Engineer: The target is a DUF5776 domain-containing protein from an unclassified Bacillus: MPGSWINPQNNTSAKTPSTFLIRVKATELWYYNNSDWNAREGTAKKGDVFTVVDTLTVNGSKMYELKSGAYITANPKYVEIV

The starting antibody Fv, numbered sequentially along each chain, is: VH: QVQLQQPGAELVQPGTSVRLSCKASGYTSTRPYLHWVKQRPGQGLEWIGEISLSNEKPNYNEKFKTKATLTVDKSSSTAYMQLSSLTSEDSAVYYCTRLSLKHPGFKYWGQGTLVTVSA VL: DIQMTQSPASLSASVGETVTITCRASGNVVILLAWYQQKQGKSPQLLVYNTNSLADGVPSRFSGSESGTQYSLKINSLQPEDFGSYYCQHVFLDPYTFGSGTKLELK

Computed backbone of the complex, before any changes:
Amino acid sequence: MPGSWINPQNNTSAKTPSTFLIRVKATELWYYNNSDWNAREGTAKKGDVFTVVDTLTVNGSKMYELKSGAYITANPKYVEIV
Amino acid sequence: QVQLQQPGAELVQPGTSVRLSCKASGYTSTRPYLHWVKQRPGQGLEWIGEISLSNEKPNYNEKFKTKATLTVDKSSSTAYMQLSSLTSEDSAVYYCTRLSLKHPGFKYWGQGTLVTVSA
Amino acid sequence: DIQMTQSPASLSASVGETVTITCRASGNVVILLAWYQQKQGKSPQLLVYNTNSLADGVPSRFSGSESGTQYSLKINSLQPEDFGSYYCQHVFLDPYTFGSGTKLELK
């Protein structure tokens, strides 16, 4: 299910970690066009794989920054590291 | 709408350098990566490298590491690729491209810049 | 580096025929395989992402599939607009290498 609304406050630069892959577990999952929980762009579906380039904390919840420029929840209920 | 704007052509002399530009629009300034691809006339596609628009760090295909230098100007959302020590092997169309937000496929492509290296 | 070995290099076919183009990856690309169509003088256009998912607006006569490290693009009932060049690409780990291309020509 889409995550709760979390108001963006300060989206500063994060460390550049090693890249890794995630797979969507949820039947449908919001992705975002910015590091902002209100910036819904569309939905990913179960089985979709993305390359993560950074992990951010946005208004208290973790968000993955994807190489595509999209953002998605880091919640392990909805995504898994491959 | 994501758009990638490239100049159409550059005519340059051997041994010189050229700097190609790719202006991104559609609020791509926080998007992490813009990619560059080479295509010689009548030939296939080669991935040159990528650069993060957020942290400005490039990654290169080893084949192009001494030929290409990738930079960005975050204020104008413009990526640059400098090609050095030009030879006829560098005559090609150069595309900038980026992944779709929805999926890891290169959805958005510039029109390409034709670089012609002539004596 | 993961290399993509694409075959055939060229293919002649008639409108209405079904054709298959293949790419073999030298390593596991974890479904991160795309197919592109390129018309003469134009930028590449994404056809398939994630091995078998059609990009928006791509006709259902196109399909992608996988068997081990071999990936296939199938075009059922070719239409006149399908002639052109086709490339596979993995987007798993840099460098994101392309196959060498397949030129699909009218017989």
């Amino acid at each position: 299910m889409p995550g709760s609304w979390i108001n963006p406050q300060n989206n500063t630069s994060a460390k550049t970690p090693s890249t890794f892959l995630i797979r969507v577990k949820a039947t449908e999952l919001w992705y975002y066009n910015n590091s902002d929980w209100n910036a819904r762009e569309g939905t990913a579906k179960k089985g979709d794989v993305f390359t993560v380039v950074d992990t951010l904390t946005v208004n208290g919840s973790k968000m993955y920054e994807l190489k595509s420029g999209a953002y998605i929840t880091a919640n392990p209920k909805y995504v898994e590291i491959v | 709408q994501v758009q990638l704007q490239q100049p159409g052509a550059e005519l340059v002399q051997p041994g010189t350098s050229v700097r190609l530009s790719c202006k991104a629009s559609g609020y791509t300034s926080t998007r992490p990566y813009l990619h560059w691809v080479k295509q010689r006339p009548g030939q296939g596609l080669e991935w040159i490298g990528e650069i993060s628009l957020s942290n400005e760090k490039p990654n290169y295909n080893e084949k192009f590491k001494t030929k290409a230098t990738l930079t960005v100007d975050k204020s104008s959302s413009t990526a640059y690729m400098q090609l050095s020590s030009l030879t006829s092997e560098d005559s090609a169309v150069y595309y900038c491209t980026r992944l779709s937000l929805k999926h890891p496929g290169f959805k958005y492509w510039g029109q390409g810049t034709l670089v012609t290296v002539s004596a | 580096d993961i290399q993509m070995t694409q075959s055939p290099a060229s293919l002649s076919a008639s409108v209405g025929e079904t054709v298959t183009i293949t790419c073999r990856a030298s390593g596991n690309v974890v479904i991160l395989l795309a197919w592109y169509q390129q018309k003469q003088g134009k930028s590449p256009q994404l056809l398939v992402y994630n091995t078998n998912s059609l990009a928006d607006g791509v006709p259902s006569r196109f399909s992608g599939s996988e068997s081990g490290t071999q990936y296939s693009l199938k075009i059922n009932s070719l239409q006149p607009e399908d002639f052109g060049s086709y490339y596979c690409q993995h987007v798993f780990l840099d460098p994101y290498t392309f196959g060498s291309g397949t030129k699909l020509e009218l017989k």

Analyst: All structures and effects here are computational predictions, with no experimental confirmation.

Engineer: Should I prioritize VL Asp94 to Leu?

Analyst: There is no particular reason to; predicted binding is about unchanged. In CDR-L3, Asp94 has no steady target contact, and Leu only grazes the target's Lys67. The starting design remains the incumbent.

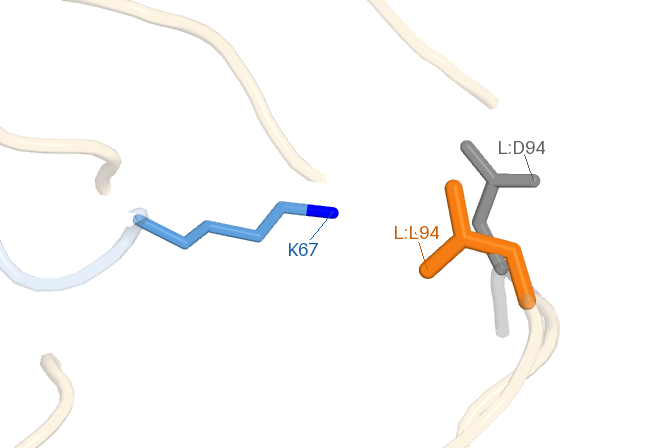
VL Asp94 to Leu beside Lys67, with the old side chain gray, the new one orange and the target blue. Here and below, any dashes link polar atoms that lie close in one sampled model; a bond that most other predictions lack is treated as absent in the text.

Engineer: Might VH Thr30 to Leu, with VL Ile31 to Gly and Phe92 to Glu, bind more poorly?

Analyst: No, predicted binding is similar. In a shifted pose, Leu30 rests against the target's Asn33 and Gly69, where Thr made only glancing contacts. Gly31 gives up the target's Val49, and Glu92 trades packing on its Leu21 for a hydrogen bond to its Thr51. Gains and losses may cancel, and the incumbent stays.

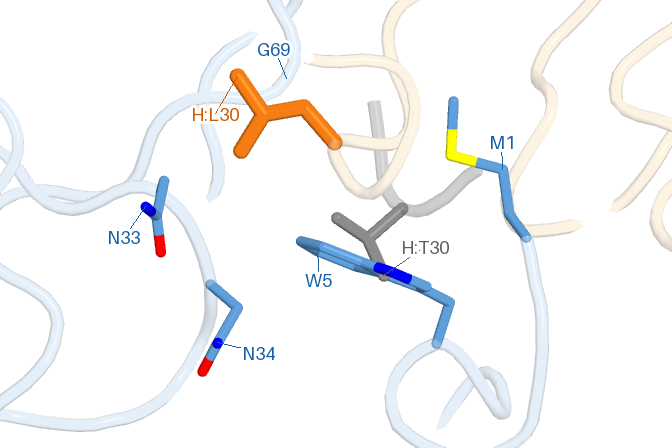
VH Thr30 to Leu near the target's Asn33, Asn34 and Gly69, with the old binder overlaid on the new pose.

Engineer: Does combining VH Glu50 to Val, Ser100 to Asn and Leu101 to Phe enhance binding?

Analyst: No, predicted binding drops sharply, and no reliable pose emerges. Val cannot keep Glu50's salt bridge to the target's Lys67. Leu101 sits against the target's Glu41, Gly69 and Ala70, where Phe may fit badly, while Ser100 only brushes its Ser68. No mutation can be blamed individually.

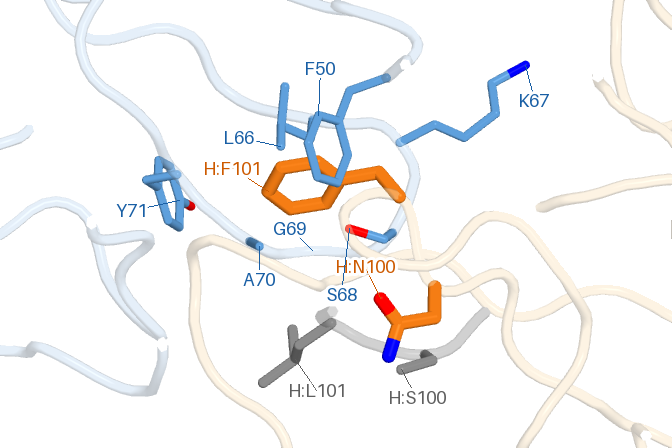
VH Leu101 to Phe and Ser100 to Asn, overlaid on the earlier pose near the target's Lys67 through Tyr71.

Engineer: Is VL Leu32 to Arg worth prioritizing?

Analyst: No, predicted binding falls, and the pose becomes uncertain. In CDR-L1, Leu32 lies against the target's Leu21 and Val49, a hydrophobic patch that probably suits a charged side chain poorly.

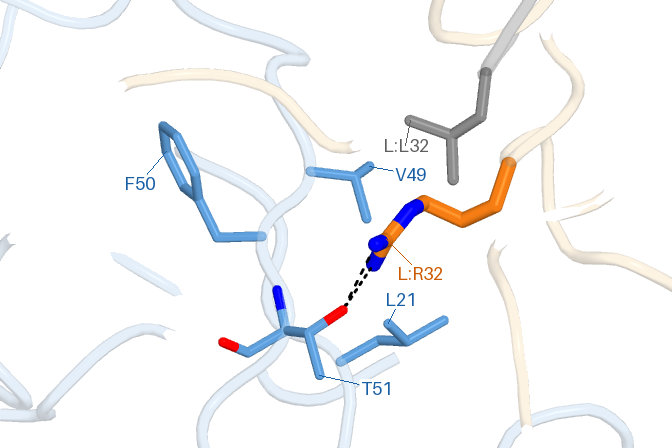
VL Leu32 to Arg beside the target's Leu21, Val49, Phe50 and Thr51.

Engineer: Would VH Thr30 to Asp, Ser54 to Asn and Ser100 to Asn together bind more poorly?

Analyst: Yes, much poorer binding is expected, with no dependable pose. The original residues only skim the target: Thr30 at Asn33, Asn34 and Tyr71, Ser54 at Glu65, and Ser100 at Ser68. Such light contacts don't explain the drop.

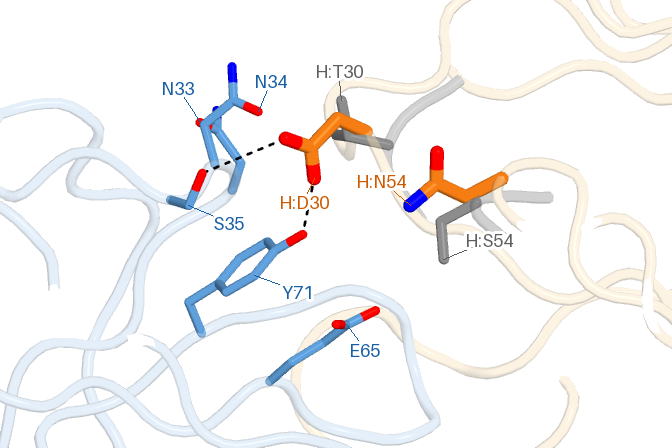
VH Thr30 to Asp and Ser54 to Asn near the target's Asn33, Asn34, Glu65 and Tyr71.

Engineer: Does VH Pro104 to Gln enhance binding?

Analyst: Yes, it enhances predicted binding. Pro104, in CDR-H3, hardly reaches the target's Val49, whereas Gln packs against its Phe50 and hydrogen-bonds to its Thr51. A longer side chain with an amide tip seems to suit this strand. This design becomes the incumbent.

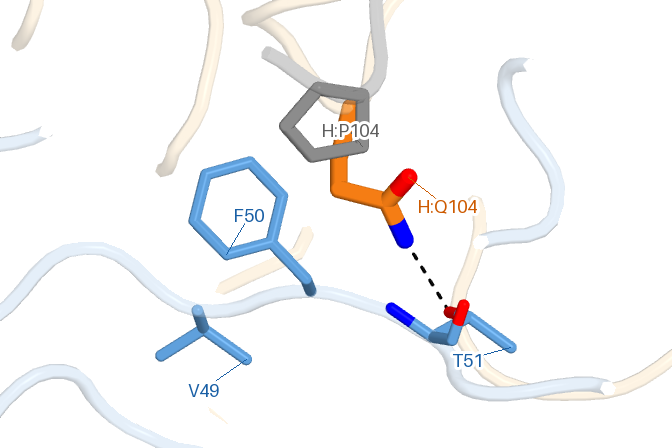
VH Pro104 to Gln beside the target's Val49, Phe50 and Thr51.

Engineer: Should I prioritize VH Leu99 to Ser and Lys102 to Phe, with VL Ile31 to Tyr?

Analyst: No, predicted binding falls. Ser99 loses Leu's hold on the target's Lys67 and Ser68, and VL Tyr31 leaves its Val49. Phe102 meets the target's Ala44, Asp48 and Phe50, whereas Lys engages its Tyr31 and Thr43 backbone. The pose shifts and other packing disappears, so the losses probably outweigh the new contacts.

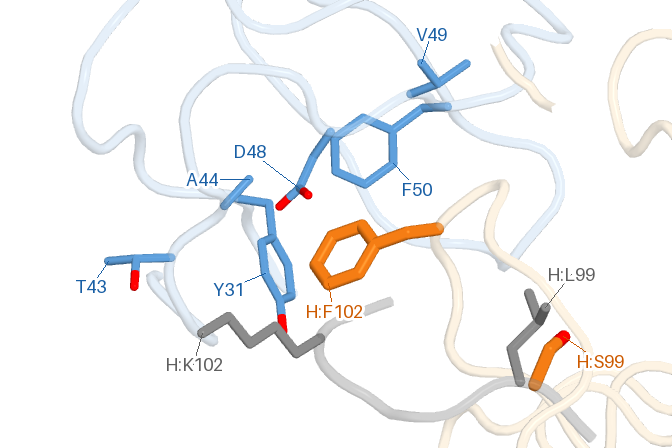
VH Lys102 to Phe and Leu99 to Ser near the target's Tyr31, Ala44, Asp48 and Phe50, with the old binder overlaid on the new pose.

Engineer: Might VH Tyr33 to Leu bind more poorly?

Analyst: Yes, poorer binding is expected. In CDR-H1, Tyr33 spans the target's Val53 and Lys67, while Leu keeps only Lys67. VL Tyr96 gains packing on that lysine, apparently too little to compensate.

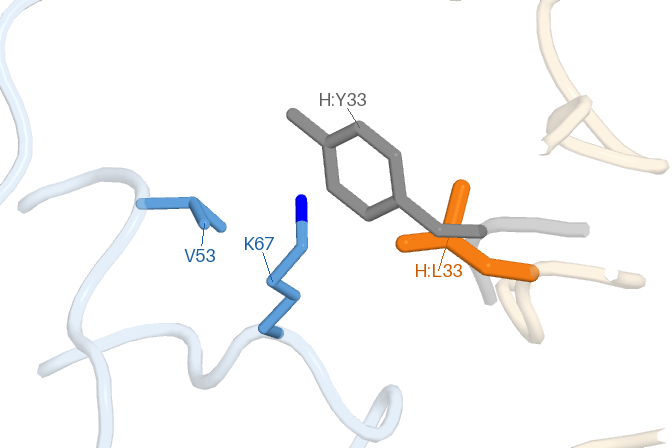
VH Tyr33 to Leu beside the target's Val53 and Lys67.

Engineer: Do VH Arg31 to His, Pro32 to His and Glu50 to Trp together enhance binding?

Analyst: No, they greatly reduce predicted binding and leave no credible pose. Pro32 only grazes the target's Ser68 and Gly69, but Arg31 and Glu50 form salt bridges to its Glu65 and Lys67, respectively. Removing those charge pairs is a plausible cause, though neither is isolated here.

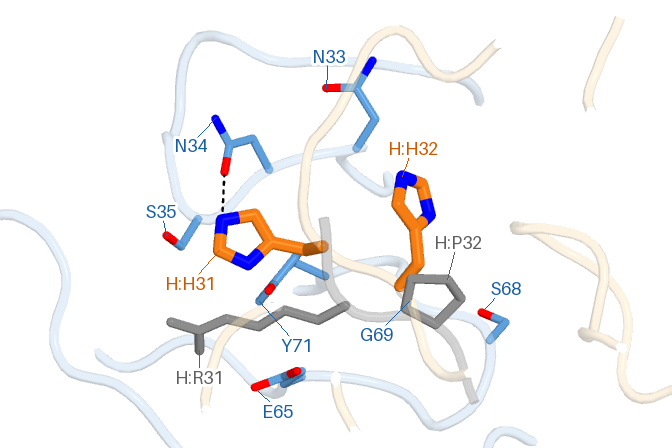
VH Arg31 to His and Pro32 to His near the target's Glu65, Ser68, Gly69 and Tyr71.

Engineer: Should VH Ser100 to Tyr be a priority?

Analyst: Yes, predicted binding rises greatly. Both Ser and Tyr only brush the target's Ser68, so the contacts don't explain the gain. An effect on the shape of CDR-H3 is possible. The new incumbent carries Tyr100 and Gln104.

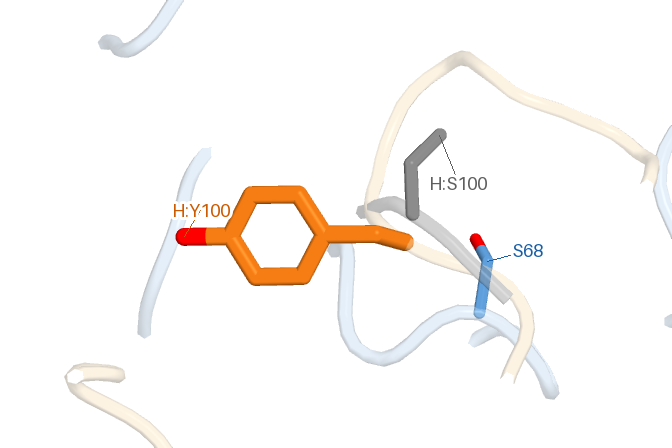
VH Ser100 to Tyr near the target's Ser68, with the old binder overlaid on the new pose.

Engineer: Might VH Tyr33 to Phe weaken binding?

Analyst: Yes, much weaker binding is expected. Phe lacks only the hydroxyl, and both rings lie against the target's Val53 and Lys67, so the contacts offer no explanation.

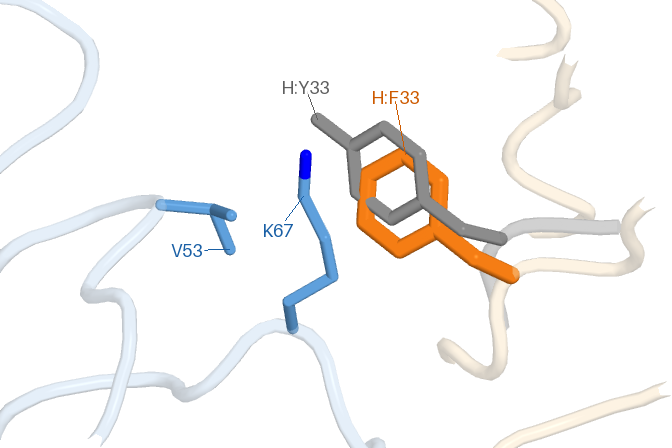
VH Tyr33 to Phe beside the target's Val53 and Lys67.

Engineer: Does combining VH Pro32 to Gly, Tyr33 to Phe and Tyr100 to Ala enhance binding?

Analyst: Yes, predicted binding improves. Gly32 edges up to the target's Lys67, Ser68 and Gly69, where Pro has no steady contact. Phe33 keeps the ring packing and adds a backbone-to-backbone hydrogen bond with Lys67. Ala100, like Tyr, only skims Ser68. VH Arg31 and Gln104 also gain packing on the target's Tyr71 and Thr51, respectively.

Since Phe33 alone fares badly, its effect appears to depend on context. Flexible Gly may let CDR-H1 settle closer, but its contribution cannot be separated from that of Ala100. All three mutations join Gln104 in the incumbent.

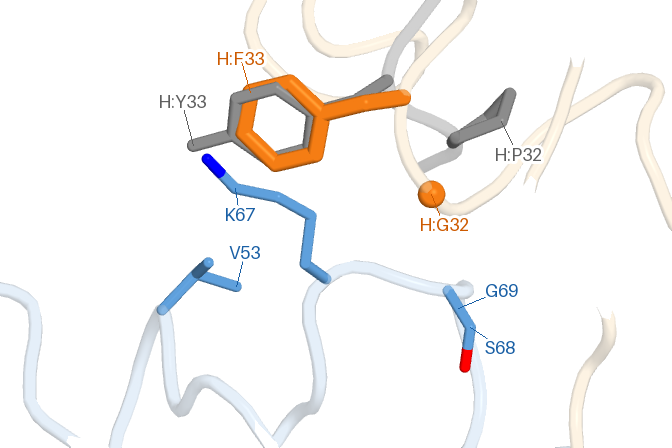
VH Tyr33 to Phe and Pro32 to Gly beside the target's Val53, Lys67, Ser68 and Gly69.

Engineer: Should I prioritize VH Leu101 to Ser and Lys102 to Trp, with VL Leu32 to Ile?

Analyst: No, predicted binding falls steeply. Ser101 keeps only faint contacts, losing Leu's packing on the target's Glu41, Gly69 and Ala70 and its backbone hydrogen bond to Ser68. Trp102 retains the target's Tyr31. VL Ile32 adds Leu21 to its Val49 contact, but VL Val30 and Ile31 both leave Val49. Shrinking Leu101 is a likely contributor, though it isn't tested alone.

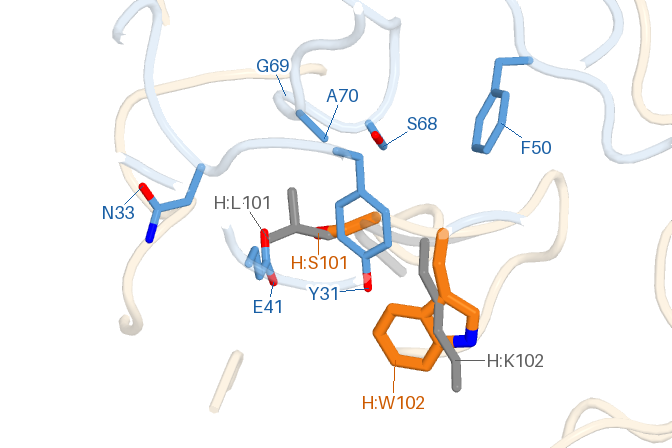
VH Leu101 to Ser and Lys102 to Trp near the target's Tyr31, Glu41, Gly69 and Ala70.

Engineer: Might VH Glu50 to Gln bind more poorly?

Analyst: Yes, far poorer binding is expected. In CDR-H2, Glu50 packs against the target's Lys67 and forms a salt bridge with it, while Gln offers only a hydrogen bond. VH Gln104 also loosens its grip on the target's Thr51. Glu and Gln are nearly the same size, which suggests that the negative charge matters.

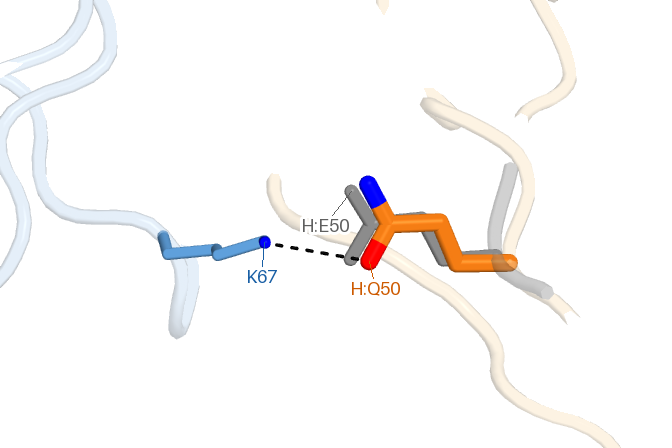
VH Glu50 to Gln beside the target's Lys67.

Engineer: Does VH Phe33 to Leu enhance binding?

Analyst: No, it greatly reduces predicted binding. Leu still touches the target's Lys67 but loses the backbone hydrogen bond to it and the contact with Val53. Leu misses Val53 when it replaces Tyr too, so an aromatic ring seems necessary for that reach.

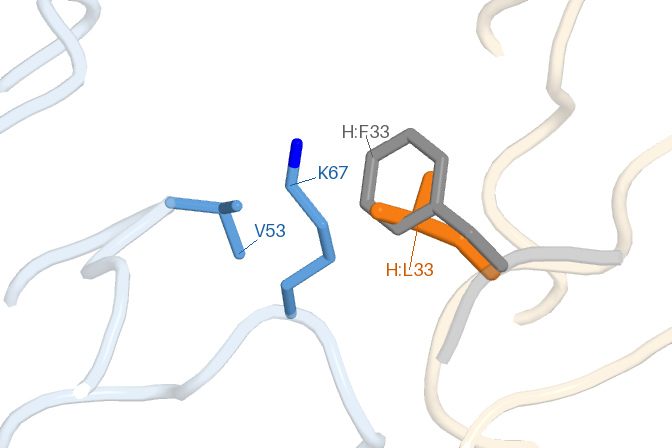
VH Phe33 to Leu beside the target's Val53 and Lys67.

Engineer: Should I prioritize VH Arg31 to Asn?

Analyst: Not particularly; predicted binding is about the same. Arg31 rests on the target's Tyr71 and hydrogen-bonds to its Asn33 backbone. Asn hydrogen-bonds to Tyr71 instead, while VH Thr28 and Ser29 pick up the target's Asn33 and Gly69, perhaps compensating. The incumbent stays.

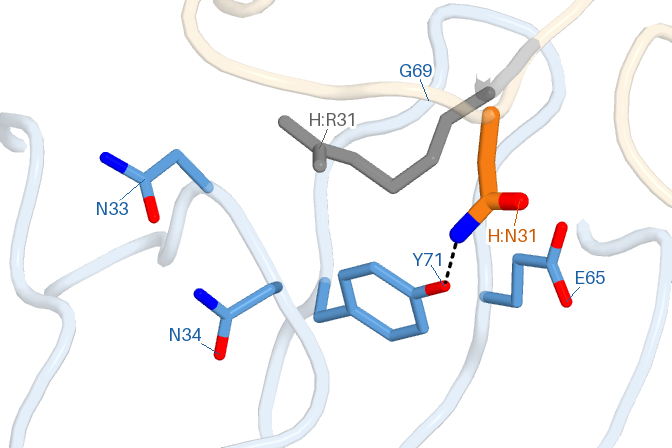
VH Arg31 to Asn near the target's Asn33, Glu65, Gly69 and Tyr71.

Engineer: Which design is best overall?

Analyst: The one with VH Pro32 to Gly, Tyr33 to Phe, Ser100 to Ala and Pro104 to Gln, and VL unchanged. Its interface is confidently modelled, and it is predicted to bind far better than the start: VH: QVQLQQPGAELVQPGTSVRLSCKASGYTSTRGFLHWVKQRPGQGLEWIGEISLSNEKPNYNEKFKTKATLTVDKSSSTAYMQLSSLTSEDSAVYYCTRLALKHQGFKYWGQGTLVTVSA VL: DIQMTQSPASLSASVGETVTITCRASGNVVILLAWYQQKQGKSPQLLVYNTNSLADGVPSRFSGSESGTQYSLKINSLQPEDFGSYYCQHVFLDPYTFGSGTKLELK

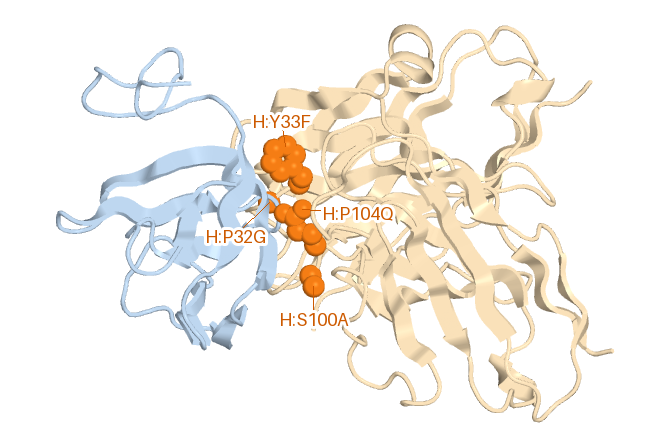
The final complex, with the target pale blue, the binder pale orange and side chains that differ from the start as orange spheres.

Engineer: What does this target want from a binder?

Analyst: The predictions favor surrounding the target's Lys67 with a negative charge at VH 50, an aromatic ring at VH 33 that also reaches Val53, and support from VH Leu99 and VL Tyr96. Phe33 is favored alongside Gly32 and Ala100, while Tyr does better in the earlier context.

In CDR-H3, the best design places Arg98 at the target's Ser68 backbone, Leu101 against its Glu41, Gly69 and Ala70, and Lys102 against its Tyr31. Gln104 is favored for packing and hydrogen bonding at Phe50 and Thr51. Hydrophobic VL residues 30 to 32 and 92 cover the target's Val49 and Leu21, while VH 31 and VL 94 tolerate the substitutions tried alone.

The predictions argue against neutralizing VH Glu50, putting Leu at VH 33 or Arg at VL 32, and, less certainly, shrinking VH Leu99 or Leu101.